# Shaping a minibinder for an isochorismatase-like domain

A lone tryptophan sits on a helix at the binding site of our target, an isochorismatase-like domain-containing protein. Most of the remaining site is built from loops that mix hydrophobic and charged side chains.

Target sequence: MTTTAFPSGTALVLVDLQHWIVSRPVAPHSGAAVVRAAARLKAAFEAAGRPVVLVRHARLDGSDGGPDSHVNRFAAEVAARPGNEVVTKYTISAFAGTDLDALLRRLGATALVVAGIATEYGVGETVRGAVSLGHPVTVVEDAVSALSAPAHTAALAALRGLGVTVTSTDELIGPAD

The binder has 63 residues and three helices, and starts as: RVSYEDYAGIIKNFRAEDLRFELFLAKDDLEKTEANLKTEEDEKIIEWNKKAIAYIKELLAAQ

Backbone model:
């Protein structure tokens, strides 16, 4: 394990944990399992006074009713709270066409812990974006999931090849009580 | 919903990763709309997504 739980300057980034996405059949971890792990991470970061950024996808064509529509609301277990930040993205990477980089700099964030859905889509491309900007990134493998288990495994292997640390929720924040 | 023409103009220079995500989204919307096809508006949504899927595949093939 190369990541400690909460070095100074670490922010949590939760990618696309919104109703329509978390309800999809994903693997190897169910949407409910990912949300439960993300909620534990969110609570731990909040308790440690570390930034939490919630990323939401909205469709370019407006067909989903926009970022505030029911299908795009965050799952209740990871709902935004005072002090959390929200970023809306319209493409695959949370950095593309958004204020995320500027926001992270304002928050003093130099390292990122990333969770969300899907490992091979928004999560993977957001992590690649962070790496290209020079951020150390940790991905929490039981707090991400993919459209298939093989896609999840392949996506994590590719991210490890870029120097990304892959850990588990329990390794990062300790076992659940 | 934006017009197909506006949408096509937005995505024409997208990277492959963005195009694959758009393809997934268009196929998902098409499938759901076909499963519940009831109205003329549903037929328009189907045609919009069919054009989008064909164009995205063309863009991906060119990369």
């Amino acid at each position: 394990m190369t990541t400690t739980a909460f070095p100074s300057g670490t922010a949590l980034v939760l990618v696309d944990l919104q109703h329509w996405i978390v309800s999809r059949p994903v693997a190897p971890h169910s949407g409910a399992a990912v949300v439960r792990a993300a909620a534990r991470l969110k609570a731990a970061f909040e308790a440690a006074g570390r930034p939490v950024v919630l990323v939401r996808h909205a469709r370019l064509d407006g067909s989903d009713g926009g970022p505030d529509s029911h299908v795009n609301r965050f799952a209740a277990e990871v709902a935004a709270r005072p002090g959390n930040e929200v970023v809306t993205k319209y493409t695959i990477s949370a950095f593309a066409g958004t204020d995320l980089d500027a926001l992270l700099r304002r928050l003093g964030a130099t390292a990122l812990v990333v969770a969300g859905i899907a490992t091979e889509y928004g999560v993977g491309e957001t992590v690649r974006g962070a790496v290209s900007l020079g951020h150390p990134v940790t991905v929490v493998e039981d707090a991400v999931s993919a459209l298939s288990a093989p896609a999840h495994t392949a996506a994590l292997a590719a991210l490890r090849g870029l120097g990304v640390t892959v850990t588990s929720t329990d390794e990062l924040i300790g076992p659940a009580d | 919903r934006v017009s197909y023409e506006d949408y096509a103009g937005i995505i024409k220079n997208f990277r492959a990763e963005d195009l694959r995500f758009e393809l997934f989204l268009a196929k998902d919307d098409l499938e759901k709309t076909e499963a519940n096809l009831k109205t003329e508006e549903d037929e328009k949504i189907i045609e919009w997504n069919k054009k989008a899927i064909a164009y995205i595949k063309e863009l991906l093939a060119a990369q």

All structures and changes in binding described here are computed predictions, not experimental observations. Each variant mutates the binder and is compared with the parent sequence, meaning the best design so far.

## 1. Phe21→Arg/Leu25→Glu/Trp48→Ser

On helix 2, Phe21 lies against target His57, Ile92 and Tyr121, and Leu25 against target Trp20, His57 and Arg59. On helix 3, Trp48 meets target Asp61. Predicted affinity following these mutations decreases sharply, so the parent sequence stays.

No reliable bound arrangement emerges. Making three hydrophobic contacts polar probably removes too much packing, though we cannot apportion the loss.

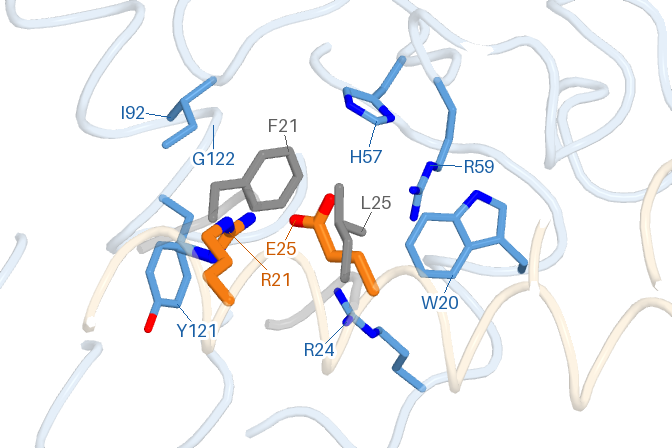
Leu25→Glu and Phe21→Arg near target Trp20, His57, Arg59, Ile92 and Tyr121, with old side chains gray, new ones orange and target residues blue. Only one of the repeated predictions is pictured each time, with dashes for its possible hydrogen bonds; the description keeps to bonds found in a majority of the models.

## 2. Glu17→Pro

Glu17, near the start of helix 2, rests against another acid, target Glu125. The proline variant is predicted to leave the binder better able to bind, and becomes the parent sequence.

Pro17 still touches that glutamate. It likely helps by removing charge repulsion while suiting the first turn of a helix.

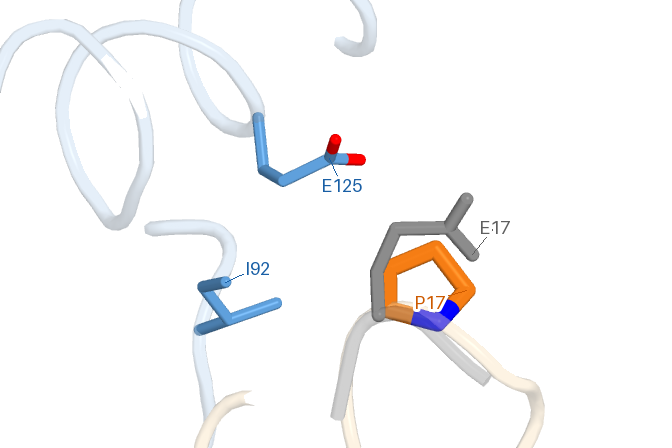
Glu17→Pro beside target Ile92 and Glu125.

## 3. Leu25→Glu/Asp29→Trp

Leu25 contacts target Trp20, His57 and Arg59, while Asp29, a turn later, only grazes that arginine. The variant shows much poorer modelled binding and is dropped.

Glu25 gains a hydrogen bond to target His57 and a salt bridge to Arg59, and Trp29 spreads across target Trp20, Arg59, Ser63, Asp64 and Val71. However, binder Val2 loses its backbone hydrogen bond to target Asp61. That loss, or the cost of partly burying a charge, may outweigh the new contacts.

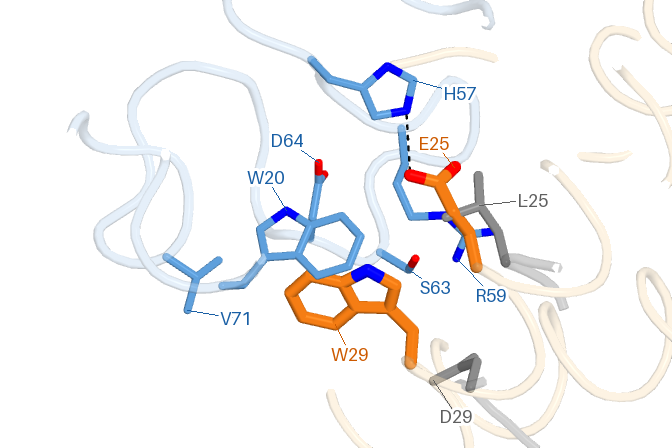
Leu25→Glu/Asp29→Trp among target Trp20, His57, Arg59, Ser63, Asp64 and Val71.

## 4. Trp48→Phe

Trp48 leans on target Asp61. The change is computed to be about neutral for binding and is not kept.

Phe48 makes the same contact, suggesting that a smaller ring suffices.

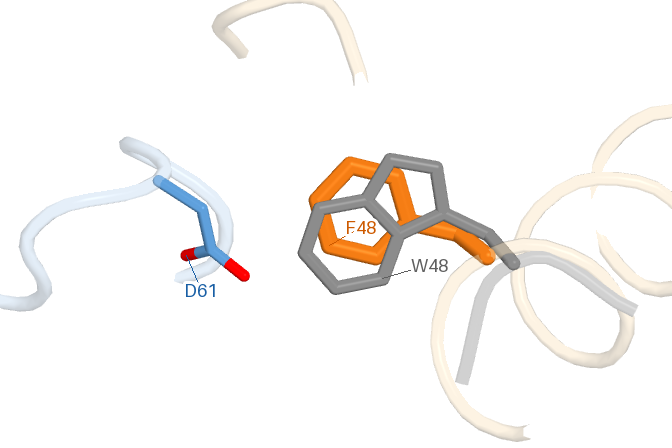
Trp48→Phe beside target Asp61.

## 5. Asp18→Asn/Asp28→Glu/Gln63→Ala

On helix 2, Asp18 hydrogen-bonds to the backbone of target Ile92, and Asp28 pairs with target Arg24. The terminal Gln63 has no lasting contact. Predicted affinity decreases, and the parent sequence stands.

Both the hydrogen bond and the salt bridge survive, so the contacts do not explain the decline.

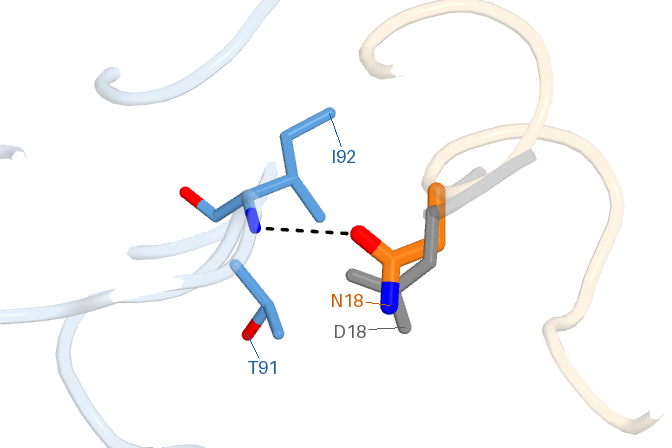
Asp18→Asn beside target Thr91 and Ile92.

## 6. Glu22→His

Glu22, on helix 2, brushes target Leu60 and Tyr90. The variant is expected to leave the binder far less able to bind, and is rejected.

His22 settles against target Leu60, while binder Phe14 and Phe21 lose contact with target Thr91. The ring may shift how the binder sits between these two loops.

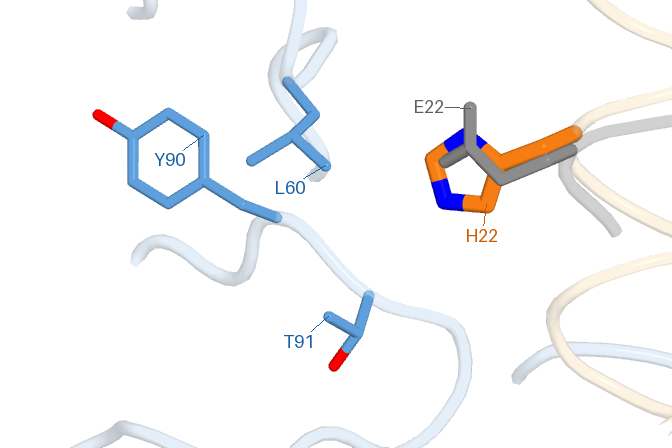
Glu22→His near target Leu60, Tyr90 and Thr91.

## 7. Ile10→Lys

Ile10, on helix 1, rests on target Leu60. The variant shows better predicted binding and is carried forward.

Lys10 only skims that leucine, so the contacts offer no clear explanation. Lysine may simply suit a partly exposed helical position better.

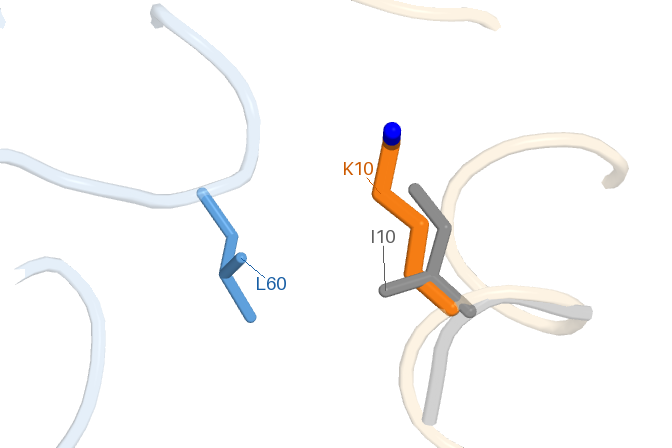
Ile10→Lys beside target Leu60.

## 8. Asp29→Ile

Asp29 lies just within reach of target Arg59. The change hurts modelled binding, so aspartate stays.

Ile29 makes only glancing contact with target Arg59 and Ser63, and binder Arg1 loses its salt bridge to target Asp61. An acid probably complements the nearby target arginine better than a hydrocarbon does.

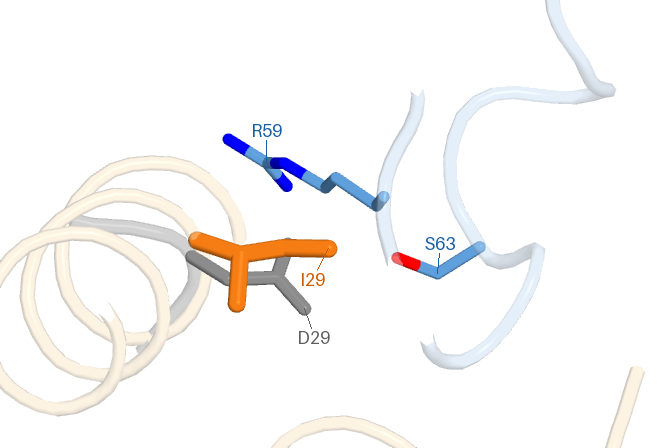
Asp29→Ile near target Arg59 and Ser63.

## 9. Pro17→Arg

Pro17 touches target Glu125. With arginine here, computed affinity decreases, and proline is retained.

Arg17 forms a salt bridge with that glutamate but also approaches target Arg128. Either charge at this position thus meets a like charge, which may explain the preference for neutral proline.

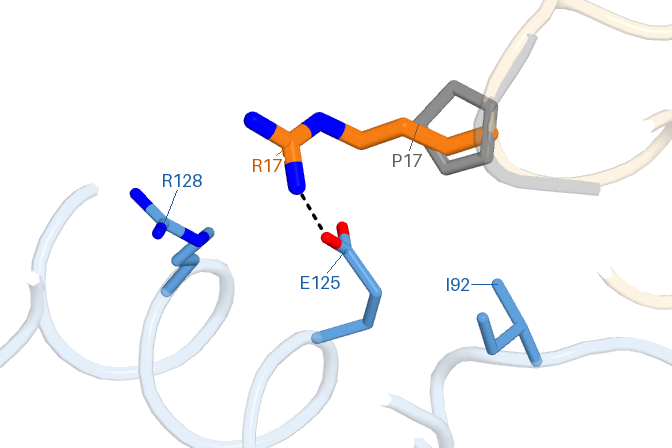
Pro17→Arg near target Ile92, Glu125 and Arg128.

## 10. Tyr7→Phe

Tyr7, on helix 1, lies against target Asp61. The variant is predicted to leave the binder about as able to bind, and tyrosine stays.

Phe7 contacts target Leu60 and Asp61, so the hydroxyl appears dispensable.

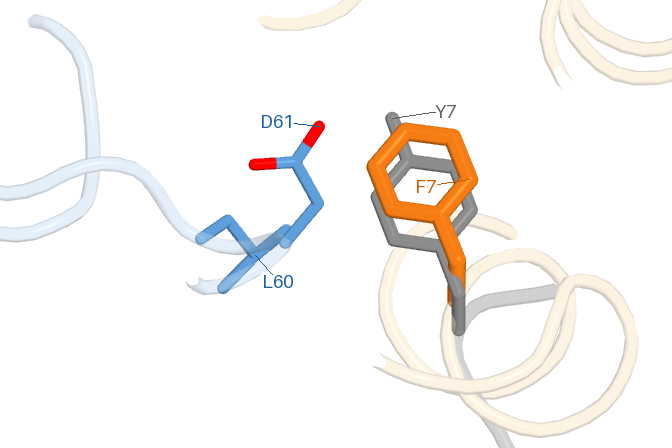
Tyr7→Phe beside target Leu60 and Asp61.

## 11. Ile11→Val/Phe21→Leu

Ile11, on helix 1, grazes target Leu60, and Phe21 contacts target His57, Ile92 and Tyr121. The variant shows better computed binding and becomes the parent sequence.

Val11 remains peripheral, and Leu21 keeps target Ile92 and Tyr121 but gives up His57. Binder Pro17 now reaches target Ile92, and binder Glu22 closes on target Leu60. Smaller side chains may let their neighbors settle in, but neither mutation can be credited alone.

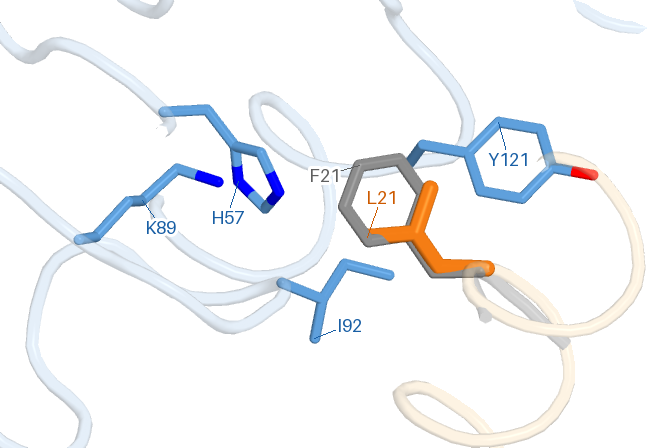
Phe21→Leu near target His57, Ile92 and Tyr121.

## 12. Lys10→Asn/Phe14→Val/Leu21→Ile

Lys10 now rests on target Leu60, the loop residue Phe14 on target Leu60 and Thr91, and Leu21 on target Ile92 and Tyr121. The change greatly hurts predicted binding and is discarded.

The binder cannot be placed with confidence. Lost packing may contribute, as may the weaker helix preference of asparagine and isoleucine.

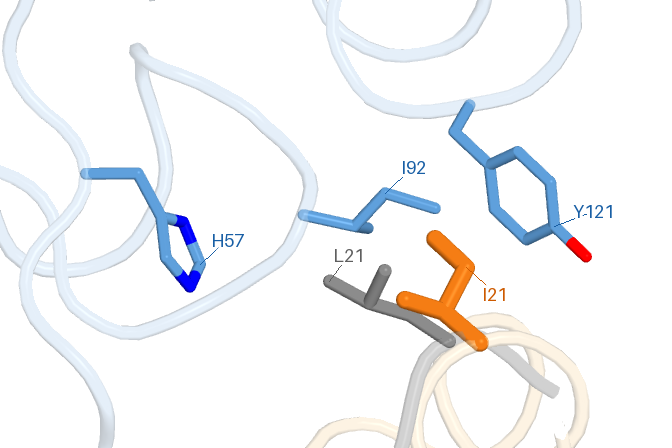
Leu21→Ile, laid onto the earlier design's pose, near target His57, Ile92 and Tyr121.

## 13. Asp18→Phe

Asp18 touches target Ile92 and hydrogen-bonds to its backbone. Predicted affinity following this single mutation decreases steeply, so aspartate remains.

No dependable complex is obtained. Phenylalanine cannot make that hydrogen bond, and its ring probably crowds the target loop.

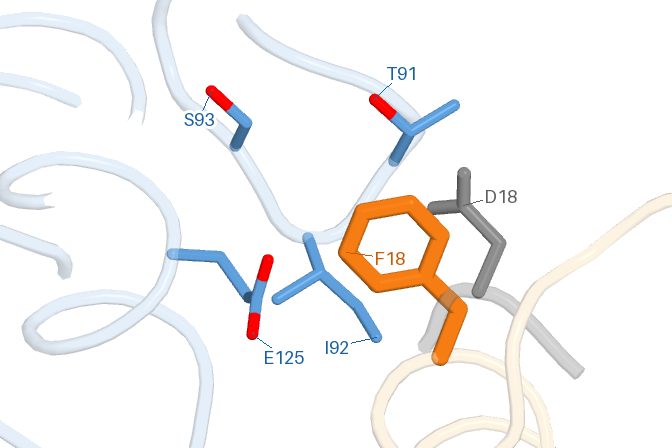
Asp18→Phe near target Thr91, Ile92, Ser93 and Glu125.

## 14. Arg1→Lys

The N-terminal Arg1 pairs with target Asp61, close to target Arg59. Lysine is expected to leave the binder about equally able to bind, and is not adopted.

Lys1 keeps the salt bridge and touches target Ser63. Either positive side chain seems to serve.

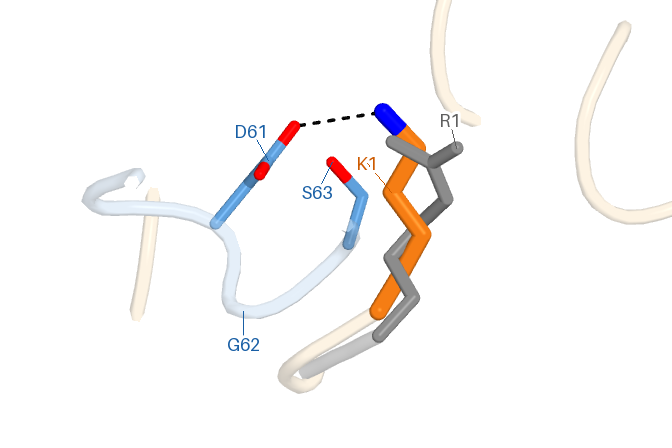
Arg1→Lys beside target Asp61, Gly62 and Ser63.

## 15. Phe14→Met/Pro17→Leu/Asp28→Glu

Phe14 spans target Leu60 and Thr91, Pro17 meets target Ile92 and Glu125, and Asp28 pairs with target Arg24. The variant shows far poorer modelled binding and is set aside.

Met14 loses target Thr91, Leu17 adds target Tyr121, and Glu28 keeps the salt bridge. These modest shifts hardly explain so large a drop, though losing proline's rigidity could contribute.

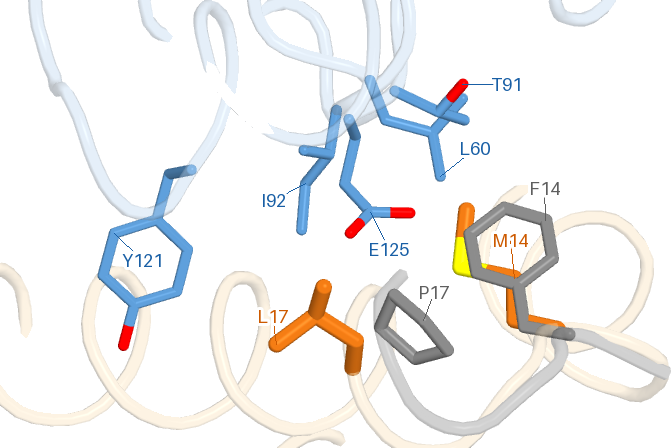
Pro17→Leu and Phe14→Met among target Leu60, Thr91, Ile92, Tyr121 and Glu125.

## 16. Arg1→Phe/Lys10→Ile/Leu25→Trp

Arg1 pairs with target Asp61, Lys10 contacts target Leu60, and Leu25 sits against target Trp20 and Arg59. The change severely hurts computed binding, and the parent sequence holds.

The binder's placement becomes uncertain. Tryptophan may be too bulky here, but the variant also removes a charged partner for target Asp61 and reverses a favorable mutation.

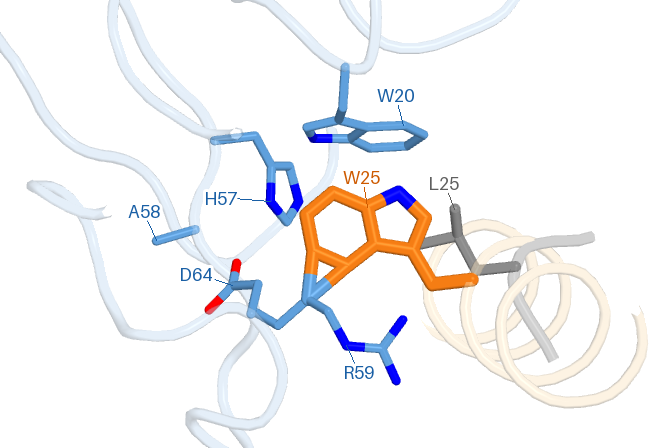
Leu25→Trp near target Trp20, His57 and Arg59.

## 17. Phe14→Leu/Leu21→Phe/Trp48→Phe

Phe14 touches target Leu60 and Thr91, Leu21 target Ile92 and Tyr121, and Trp48 target Asp61. Predicted affinity increases, and all three mutations enter the parent sequence.

Phe21 regains target His57, Phe48 keeps its contact, and Leu14 draws back. Binder Lys10 gains a hydrogen bond to the backbone of target Leu60, and binder Arg15 a salt bridge to target Glu125. Since Phe21→Leu was part of an earlier gain, the best size at position 21 may depend on its neighbors.

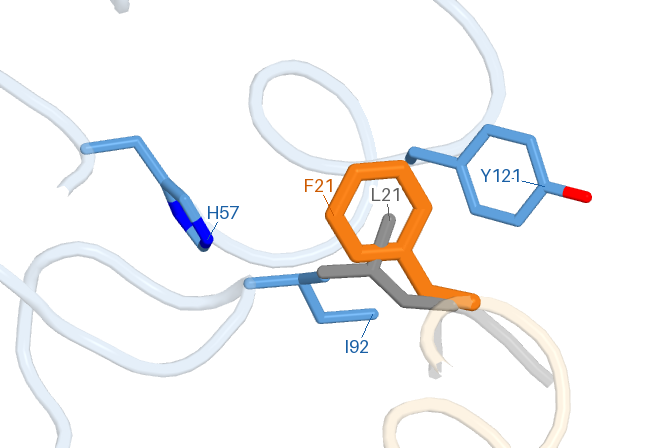
Leu21→Phe among target His57, Ile92 and Tyr121.

## 18. Tyr7→Gly/Asp18→Asn/Phe48→Ser

Tyr7 covers target Leu60 and Asp61, Asp18 engages target Thr91 and Ile92, and Phe48 meets target Asp61. The variant is predicted to leave the binder much less able to bind, and is dropped.

There is no trustworthy complex to inspect. Removing two rings probably strips packing from the target loop, and glycine may destabilize helix 1.

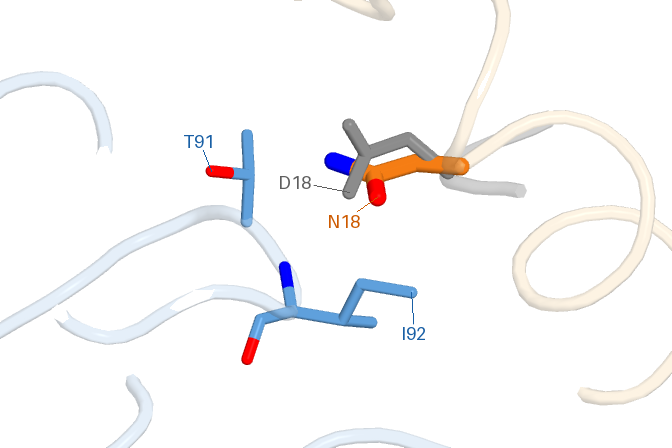
Asp18→Asn, laid onto the earlier design's pose, beside target Thr91 and Ile92.

## 19. Tyr7→Asn/Leu25→Asn

Tyr7 lies on target Leu60 and Asp61, and Leu25 on target Trp20 and Arg59. The variant shows much poorer predicted binding and is not kept.

No convincing binding mode is found. Short, polar asparagines are likely poor substitutes for these larger packing surfaces.

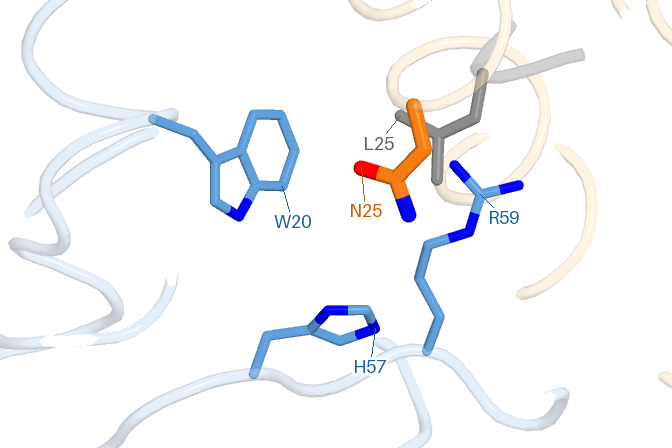
Leu25→Asn near target Trp20, His57 and Arg59.

## The resulting design

Variant 17 is the best overall, with far better predicted binding than the start. It carries Ile10→Lys/Ile11→Val/Phe14→Leu/Glu17→Pro/Trp48→Phe.

Final sequence: RVSYEDYAGKVKNLRAPDLRFELFLAKDDLEKTEANLKTEEDEKIIEFNKKAIAYIKELLAAQ

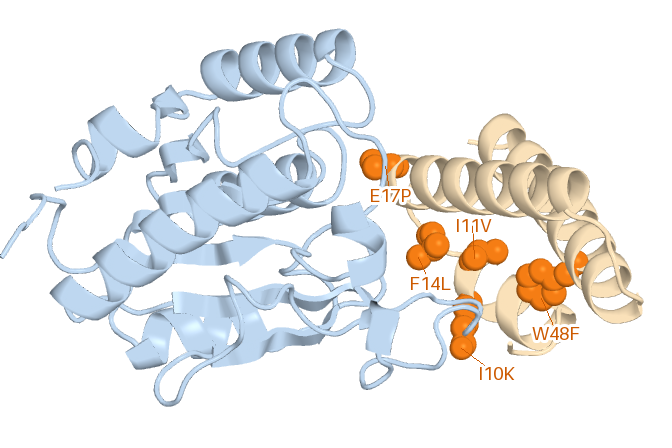
The final complex, with the target pale blue, the binder pale orange and side chains that differ from the start as orange spheres.

## What this target wants

Along binder helix 2, the predictions favor proline at 17 beside target Glu125, and aspartate at 18 for the backbone of target Ile92. They favor phenylalanine or leucine at 21 against target Ile92 and Tyr121, and leucine at 25 against target Trp20 and Arg59, although both positions change only alongside others. Glutamate is preferred at 22, and the best design keeps aspartates at 28 and 29 facing target Arg24 and Arg59.

Around the target's Leu60 and Asp61, the favored binder offers a positive residue at 1, lysine at 10 and aromatic rings at 7 and 48.

The predictions argue against a charge at 17, a bulky ring at 18, histidine at 22 and a hydrophobic residue at 29. They also disfavor combinations that put small or polar side chains in place of the packing residues at 7, 21, 25 and 48.